User: The target is a DHHA1 domain-containing protein from Verrucomicrobiota.

Target sequence: MVAVFFEELPDGKVRVSMRSKNEKVNVCAICEKFGGGGHVLAAGARVRGTLAEVEKKVLEEVRDIVGRNS

Starting antibody Fv, numbered sequentially along each chain: VH: QVQLVQSGAEVKKPGSSVKVSCKASGGSSSNYAISWVRQAPGQGLEWMGGIIVKFGTANYAQKFQGRVTITADESTSTAYMELSSLRSEDTAVYYCARESKSVKVGDDLTLYIPTIWGQGTTVTVSS VL: QSALTQPASVSASPGQSITISCTGTSSDVDIDLGVSWYQQHPGKAPKLLIFDFDFRASGVSHRFSGSKSGNTASLTISGLQAEDEADYYCASFDSNRNPVFGTGTKVTVL

Here is the predicted structure of the unmutated complex.
């Protein structure tokens, strides 16, 4: 299970915050694809785009990775 | 940067209605949710209801069901809250707040968290 | 009628730490869905500090931290400063996933 939070920033970016309860789902690796980082179970990124664009791109990546790991 | 600008203060008589506007400006617009939260003098925050702007679907707190109507105009990026049959206890500051998504992947659960708040609109109900 | 209970007030001297509790007191609220914390200075709109128990919002001082244990979420303010004097609200969700705010805590810096 991965929780993702989207916070709209003043500079036209969206702050993405992720938490995983499953050590096999490395949220740091996910956030690195978007120029971010952190720890295996807690990570973030600041992603350029509208809230809707960033939500779509990030959730596609998270769902893909969650679906590949059991 | 996104700002929420609300309409100005209102003085109303009991039994009348008030309609408060909340316009998003200064940033990218997208599909989002708006909450309405009020605060009576010296009291806490009270969620009244909200709307997902793209779909026009409103939800209301049970306490306000039947008296509150929440709408949105996507073309002007403006949400509205109308409260009818006003009473003196409706005297409060009324806030709109843009909600951010908290998504629990794997549980198909999306929660909306009030994040960016308007400046508030004071509504005074007096005879 | 509030399903989230906070202490009415907390006070401490500058430099000390305080903790504000937020307890689910009704079956109508499920704090496991997440707890947010808001700061409100007099005459100002609330400002988001913490979401999902312990994630800080952008631009929020690391002196603010959040935690959860059982049916209670907590906000800790370390290194208390004069500008921290404000009202603080927790928020979570009811069974219909609608926001629910706590009763509020007035923090006084002595």
């Amino acid at each position: 299970m991965v929780a993702v939070f989207f916070e709209e920033l003043p500079d036209g970016k969206v702050r993405v915050s992720m938490r995983s309860k499953n050590e096999k789902v490395n949220v740091c690796a996910i956030c690195e694809k978007f120029g971010g980082g952190g720890h295996v179970l807690a990570a973030g990124a600041r992603v350029r785009g509208t809230l809707a664009e960033v939500e779509k791109k990030v959730l596609e990546e998270v769902r893909d990775i969650v679906g590949r790991n059991s | 940067q996104v700002q929420l600008v609300q309409s100005g203060a209102e003085v109303k008589k009991p039994g009348s209605s008030v309609k408060v506007s909340c316009k998003a400006s200064g940033g990218s617009s997208s599909n989002y949710a708006i909450s309405w939260v009020r605060q009576a003098p010296g009291q806490g925050l009270e969620w009244m209801g909200g709307i997902i702007v793209k779909f026009g679907t409103a939800n209301y707190a049970q306490k306000f069901q039947g008296r509150v109507t929440i709408t949105a105009d996507e073309s002007t990026s403006t949400a509205y809250m109308e409260l009818s049959s006003l009473r003196s206890e409706d005297t409060a500051v009324y806030y709109c707040a843009r909600e951010s998504k908290s998504v629990k992947v794997g549980d198909d659960l999306t929660l909306y968290i009030p994040t960016i708040w308007g400046q508030g609109t004071t509504v005074t109900v007096s005879s | 009628q509030s399903a989230l209970t906070q202490p009415a007030s907390v006070s401490a001297s500058p430099g000390q730490s305080i903790t504000i509790s937020c307890t689910g007191t009704s079956s109508d609220v499920d704090i496991d869905l997440g707890v947010s914390w808001y700061q409100q200075h007099p005459g100002k709109a609330p400002k988001l500090l913490i979401f999902d128990f312990d994630f800080r919002a952008s631009g929020v001082s690391h002196r603010f931290s959040g935690s959860k244990s059982g049916n209670t979420a907590s906000l800790t303010i370390s290194g208390l400063q004069a500008e921290d004097e404000a009202d603080y609200y927790c928020a979570s969700f009811d069974s219909n996933r609608n926001p629910v705010f706590g009763t509020g805590t007035k923090v006084t810096v002595l």

Expert: All structures and outcomes here are computed, with each effect judged by comparing predicted interfaces and nothing measured.

User: The first variant is heavy S102L+T115Y, both in CDR-H3. What happens?

Expert: Ser102 only grazes the target's Val4 and Phe5, and Thr115 grazes Phe5. The variant is predicted to bind better and becomes the working design. Leu102 packs on Phe5, while Tyr115 lies against the target's Glu7 and hydrogen bonds to Glu8. Heavy Ser28 also gains a bond to Glu8. The larger side chains probably fill unused space, though their contributions cannot be separated.

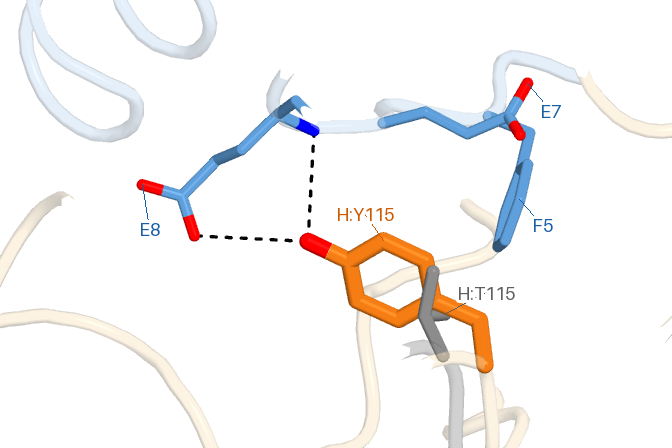
Heavy T115Y near target Phe5, Glu7 and Glu8, with the old side chain gray, the new one orange and target residues blue. Here and below, any dashes link polar atoms that lie close in one sampled model; the discussion ignores those that don't recur across predictions.

User: What about heavy Y115H, replacing the tyrosine that touches the target's Glu7 and Glu8?

Expert: Predicted binding is better again, so His115 joins the working design. It packs on both Phe5 and Glu7 of the target. Its bonds to Glu8 are gone, as are hydrogen bonds from heavy Ser100 and light Ser58, so the smaller ring's fit against Phe5 may matter more than those bonds.

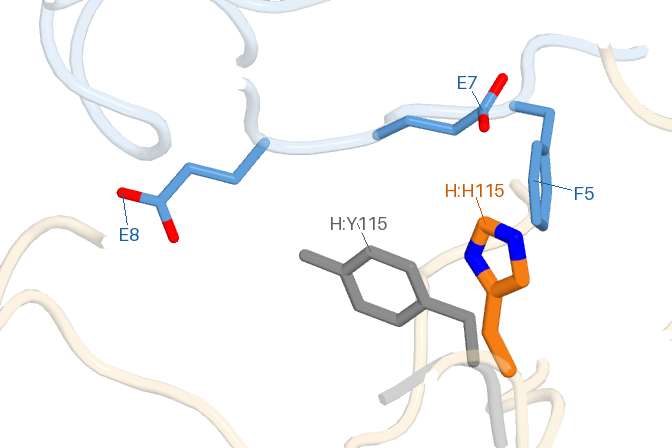
Heavy Y115H beside target Phe5, Glu7 and Glu8.

User: Heavy Leu102 and Ile113 both rest on the target's Phe5. How does L102W+I113L fare?

Expert: It is predicted to bind far worse. Trp102 still reaches Phe5, but Leu113 makes no lasting contact. Either the bulky indole or the shifted branch at 113 could disturb the packing around that ring.

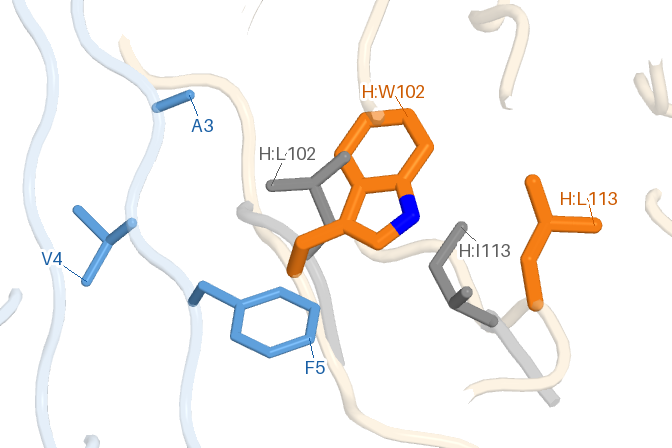
Heavy L102W+I113L with target Ala3, Val4 and Phe5.

User: And heavy L102K alone, at that same contact with the target's Phe5?

Expert: The prediction is far worse binding. Lys102 still packs on Phe5, and light Asp52 and Phe55 now touch it too, but heavy Ser100 no longer does. A charged side chain probably suits this hydrophobic patch less well than leucine.

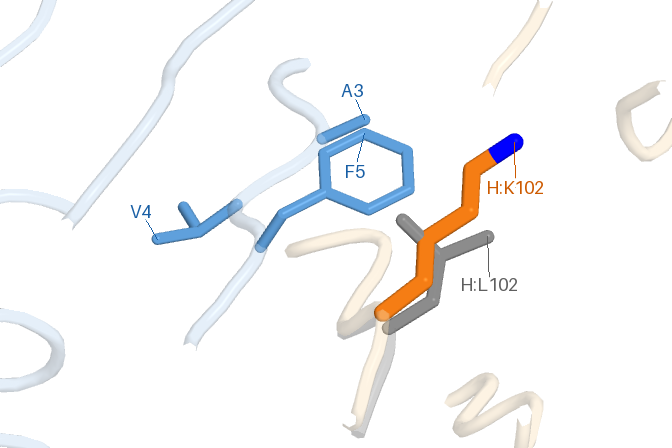
Heavy L102K with target Ala3, Val4 and Phe5.

User: What does heavy V105K do?

Expert: Val105, in CDR-H3, pairs its backbone with the target's Val2 and packs on Val62, Arg63 and Val66 in a helix. With lysine, the design is expected to bind far worse. The backbone bond survives, but of the helix contacts only Val62 remains. A compact, nonpolar side chain seems to fit here, whereas lysine brings positive charge close to Arg63.

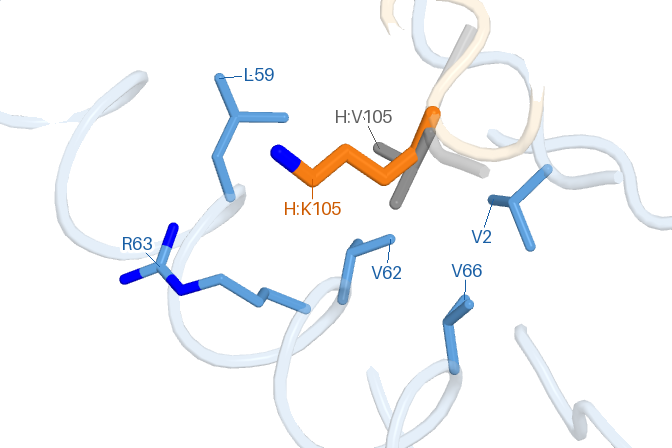
Heavy V105K with target Val2, Leu59, Val62, Arg63 and Val66.

User: Next is heavy S100T + light D54N. What do those residues touch, and what follows?

Expert: Heavy Ser100 sits against the target's Phe5, and light Asp54, in CDR-L2, forms a salt bridge with its Arg19. The pair is predicted to bind worse. Thr100 adds packing and a hydrogen bond to the target's Phe6, while Asn54 keeps only a hydrogen bond to Arg19. Losing the charge pair may outweigh the gains, but neither mutation is tested alone.

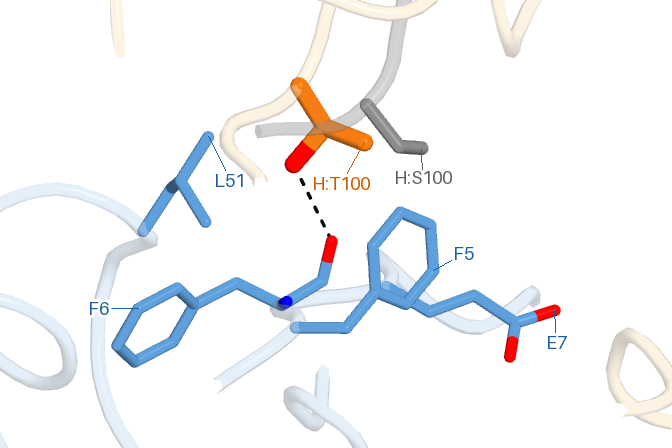
Heavy S100T with target Phe5, Phe6, Glu7 and Leu51.

User: Heavy Val103 bonds backbone to backbone with the target's Val4 and packs on its Leu59. What about V103G?

Expert: Modelled binding is far worse. Gly103 keeps the backbone bond but has no side chain to offer Leu59. Glycine also likely loosens a stretch that valine helps hold extended along the target's strand.

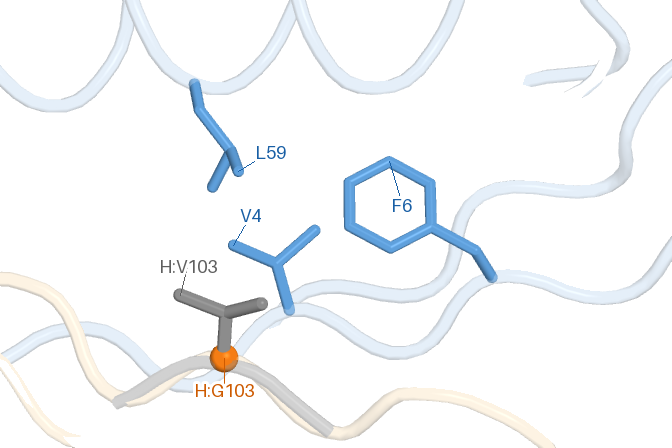
Heavy V103G with target Val4, Phe6 and Leu59.

User: Its neighbor, heavy Lys104, just brushes the target's Val2 and Ala3. How does K104Q turn out?

Expert: It is predicted to bind far worse, and the complex has no reliable arrangement from which to read new contacts. The lysine's faint contacts do not explain so large an effect.

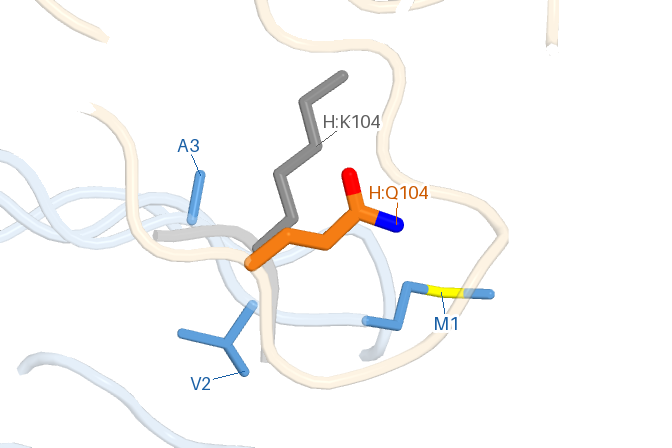
Heavy K104Q with target Met1, Val2 and Ala3.

User: And heavy K104W, in place of the same lightly touching lysine?

Expert: This one is expected to bind worse, though less severely than with glutamine. Trp104 packs on the target's Met1, Ala3 and Lys21, and light Arg56 and Ser58 regain hydrogen bonds. The added contacts do not account for the decline. Lysine may contribute through its charge or the loop's shape.

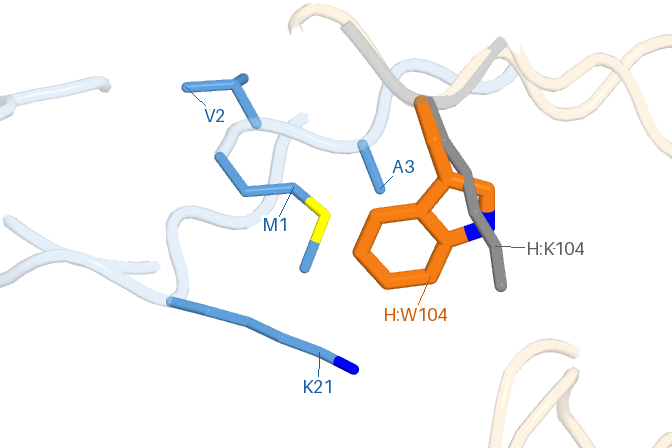
Heavy K104W with target Met1, Val2, Ala3 and Lys21.

User: Heavy V103L+K104L changes both the valine on the target's Leu59 and the lysine near its Ala3. What is the result?

Expert: Far worse predicted binding. Leu103 keeps its backbone bond and touches the target's Phe6 as well as Leu59, while Leu104 packs on Met1 and Ala3. Since the other replacements of Lys104 also do poorly, its loss may be enough, although Leu103 could add to the damage.

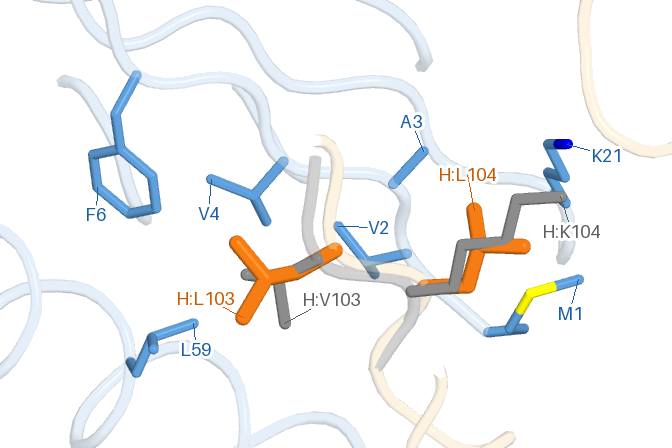
Heavy V103L+K104L with target Met1, Val2, Ala3, Val4, Phe6, Lys21 and Leu59.

User: What happens with heavy K101F?

Expert: Lys101, in CDR-H3, pairs its backbone with the target's Phe6, and both packs and forms a salt bridge with Glu55. The variant is predicted to bind far worse. Phe101 keeps the backbone bond and touches Phe6, Leu51 and Glu55, but the salt bridge is gone. A large ring may fit poorly beside the acid, with no charge to compensate.

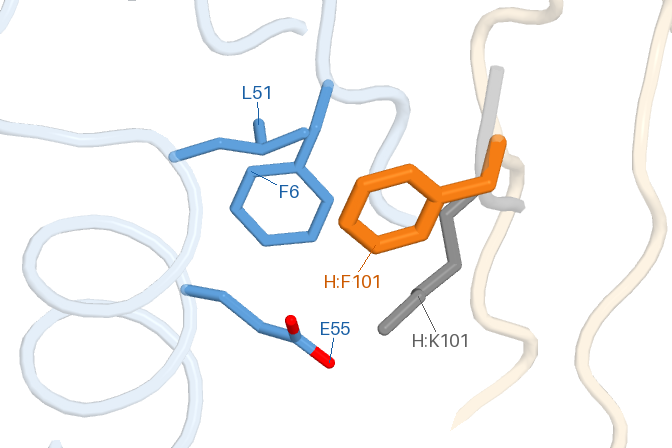
Heavy K101F with target Phe6, Leu51 and Glu55.

User: How about heavy L102R, back at the leucine on the target's Phe5?

Expert: Binding is predicted to be far worse, with the antibody's placement too uncertain to describe. Together with the lysine result, this suggests that the site tolerates long, positively charged side chains poorly.

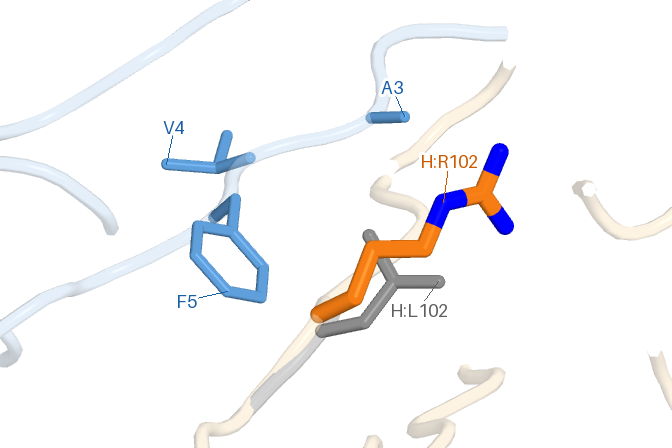
Heavy L102R with target Ala3, Val4 and Phe5.

User: Heavy Ser100 touches the target's Phe5, and Val103 its Val4 and Leu59. What does S100L+V103L give?

Expert: A design expected to bind far worse. Both leucines keep those contacts, and Leu103 adds the target's Phe6. However, heavy Lys101 loses its backbone bond to Phe6 and heavy Ile113 leaves Phe5. The extra bulk may push the loop off the strand, though it is unclear which leucine is responsible.

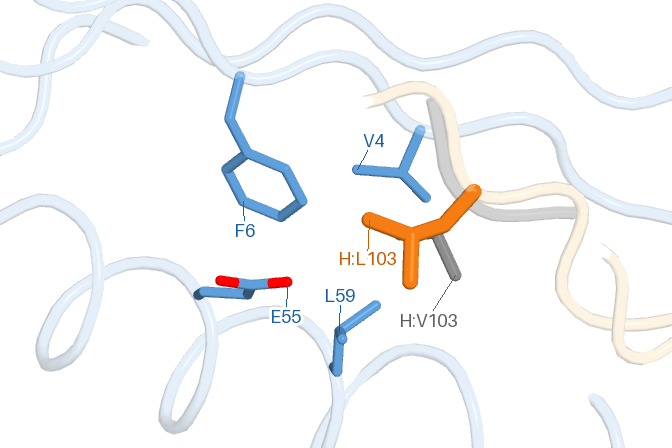
Heavy V103L with target Val4, Phe6, Glu55 and Leu59.

User: And heavy K101Q+P114L?

Expert: Lys101 holds the target's Phe6 backbone and Glu55, while Pro114, also in CDR-H3, has no regular contact. Predicted binding is far worse, and no dependable structure of the complex emerges. Glutamine cannot form the salt bridge, and removing proline may relax the loop, but either explanation is tentative.

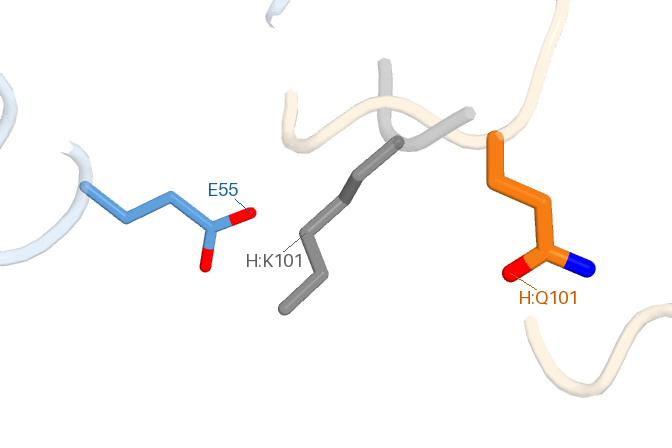
Heavy K101Q with target Glu55.

User: Heavy Ser28, in CDR-H1, hydrogen bonds to the target's Glu8, and heavy His115 packs on its Phe5 and Glu7. What about S28H+H115Y?

Expert: The combination is predicted to bind worse. His28 leaves Glu8 for the target's Thr50, while Tyr115 recovers its bonds to Glu8 but gives up Phe5. That agrees with the earlier preference for histidine at 115, without revealing what His28 contributes.

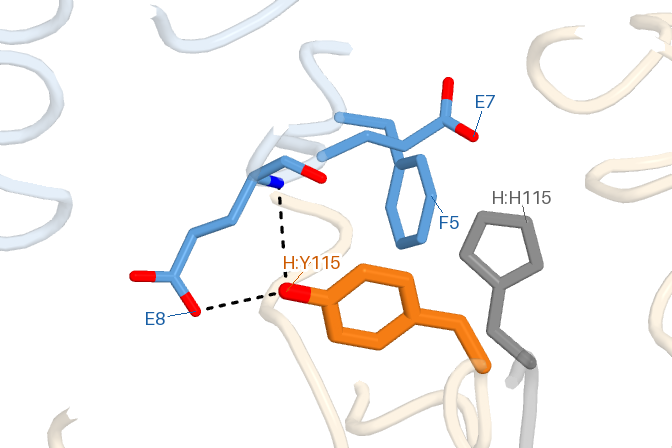
Heavy H115Y with target Phe5, Glu7 and Glu8.

User: What is the effect of heavy R98F + light F51T?

Expert: Heavy Arg98, at the base of CDR-H3, forms a salt bridge with the target's Glu8, and light framework residue Phe51 packs on Phe5. The variant is modelled as binding far worse, with no trustworthy placement on the target. It removes a charge pair and an aromatic contact together, and either loss could be the cause.

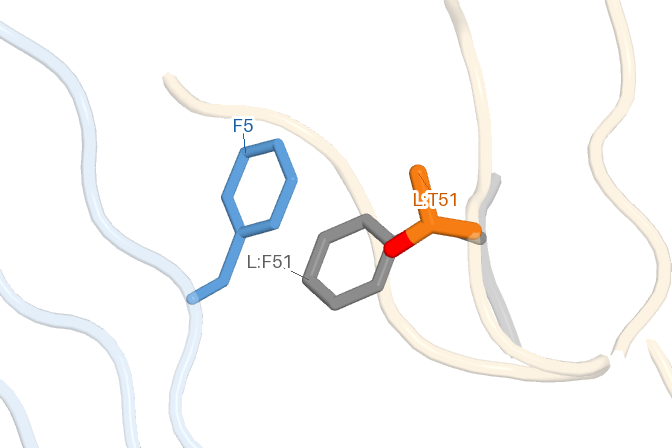
Light F51T with target Phe5, the variant laid onto the earlier design's pose.

User: What about heavy S28K alone, replacing the serine bonded to the target's Glu8?

Expert: Predicted binding is about the same, and the working design keeps Ser28. Lys28 makes no persistent target contact, so the serine's bonds to Glu8 appear dispensable, perhaps because heavy Arg98 already pairs with that acid.

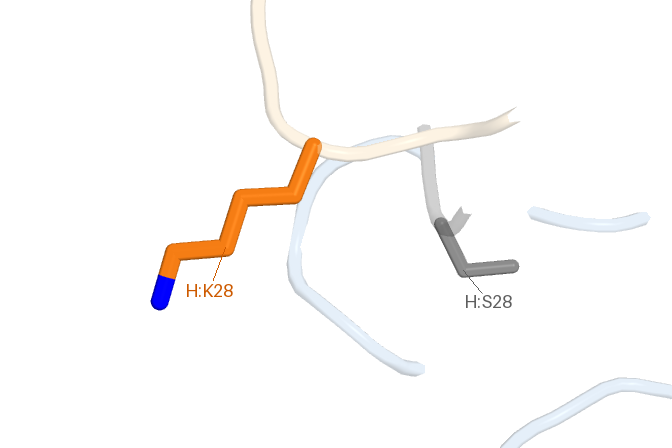
Heavy S28K, with the old binder laid onto the new pose and no target residue close enough to draw.

User: How does heavy E99L+K101P fare?

Expert: Glu99, in CDR-H3, has no stable target contact, while Lys101 engages the target's Phe6 backbone and Glu55. This variant is predicted to bind far better and becomes the working design. Leu99 also stays off the target. Pro101 gives up the salt bridge, keeps the backbone bond, and packs on Phe6 and Leu51.

Phe101 reaches those residues too, so the contacts alone are not the explanation. Proline may fit more snugly and stiffen the loop, and Leu99 may support it from within, but the credit belongs to the pair. The salt bridge to Glu55 is evidently not essential in this setting.

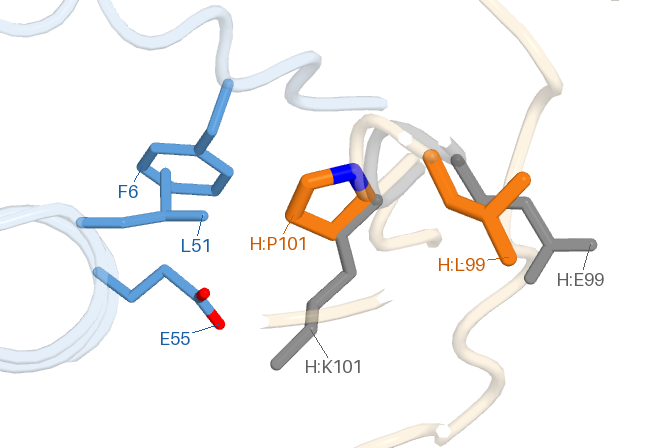
Heavy E99L+K101P with target Phe6, Leu51 and Glu55.

User: Which design is best overall?

Expert: The one carrying heavy E99L+K101P+S102L+T115H, with the light chain unchanged. It is predicted to bind far better than the start, and its modelled interface is confident.

Its sequence: VH: QVQLVQSGAEVKKPGSSVKVSCKASGGSSSNYAISWVRQAPGQGLEWMGGIIVKFGTANYAQKFQGRVTITADESTSTAYMELSSLRSEDTAVYYCARLSPLVKVGDDLTLYIPHIWGQGTTVTVSS VL: QSALTQPASVSASPGQSITISCTGTSSDVDIDLGVSWYQQHPGKAPKLLIFDFDFRASGVSHRFSGSKSGNTASLTISGLQAEDEADYYCASFDSNRNPVFGTGTKVTVL

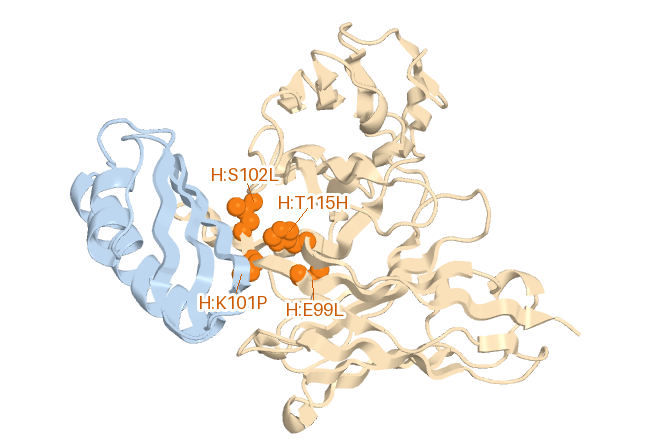
The whole final complex, with the target pale blue, the binder pale orange and side chains that differ from the start as orange spheres.

User: What does this target want from a binder?

Expert: The predictions favor a CDR-H3 that runs along the target's first strand, with heavy positions 101, 103 and 105 pairing their backbones to Phe6, Val4 and Val2. Compact, nonpolar side chains suit these positions: proline at 101, accompanied by Leu99, against the target's Phe6 and Leu51, and valines at 103 and 105 against its helix from Leu59 to Val66.

The target's Phe5 is the other center of the interface, surrounded by heavy Ser100, Leu102, Ile113 and His115 and light Phe51. The favored pattern is a small residue at 100, medium aliphatic ones at 102 and 113, and histidine over tyrosine at 115. At the edges, heavy Arg98 pairs with the target's Glu8, light Asp52 and Asp54 pair with its Arg19, and heavy Tyr32 hydrogen bonds to its Glu55, though none of these is tested alone.

In the heavy chain, the predictions argue against positive charge at 102 or 105, glycine at 103, phenylalanine at 101 and replacing Lys104. Combinations that enlarge 100 or 103 also fare poorly. Overall, they favor side chains that fit closely and preserve the strand pairing over ones that simply touch more of the target.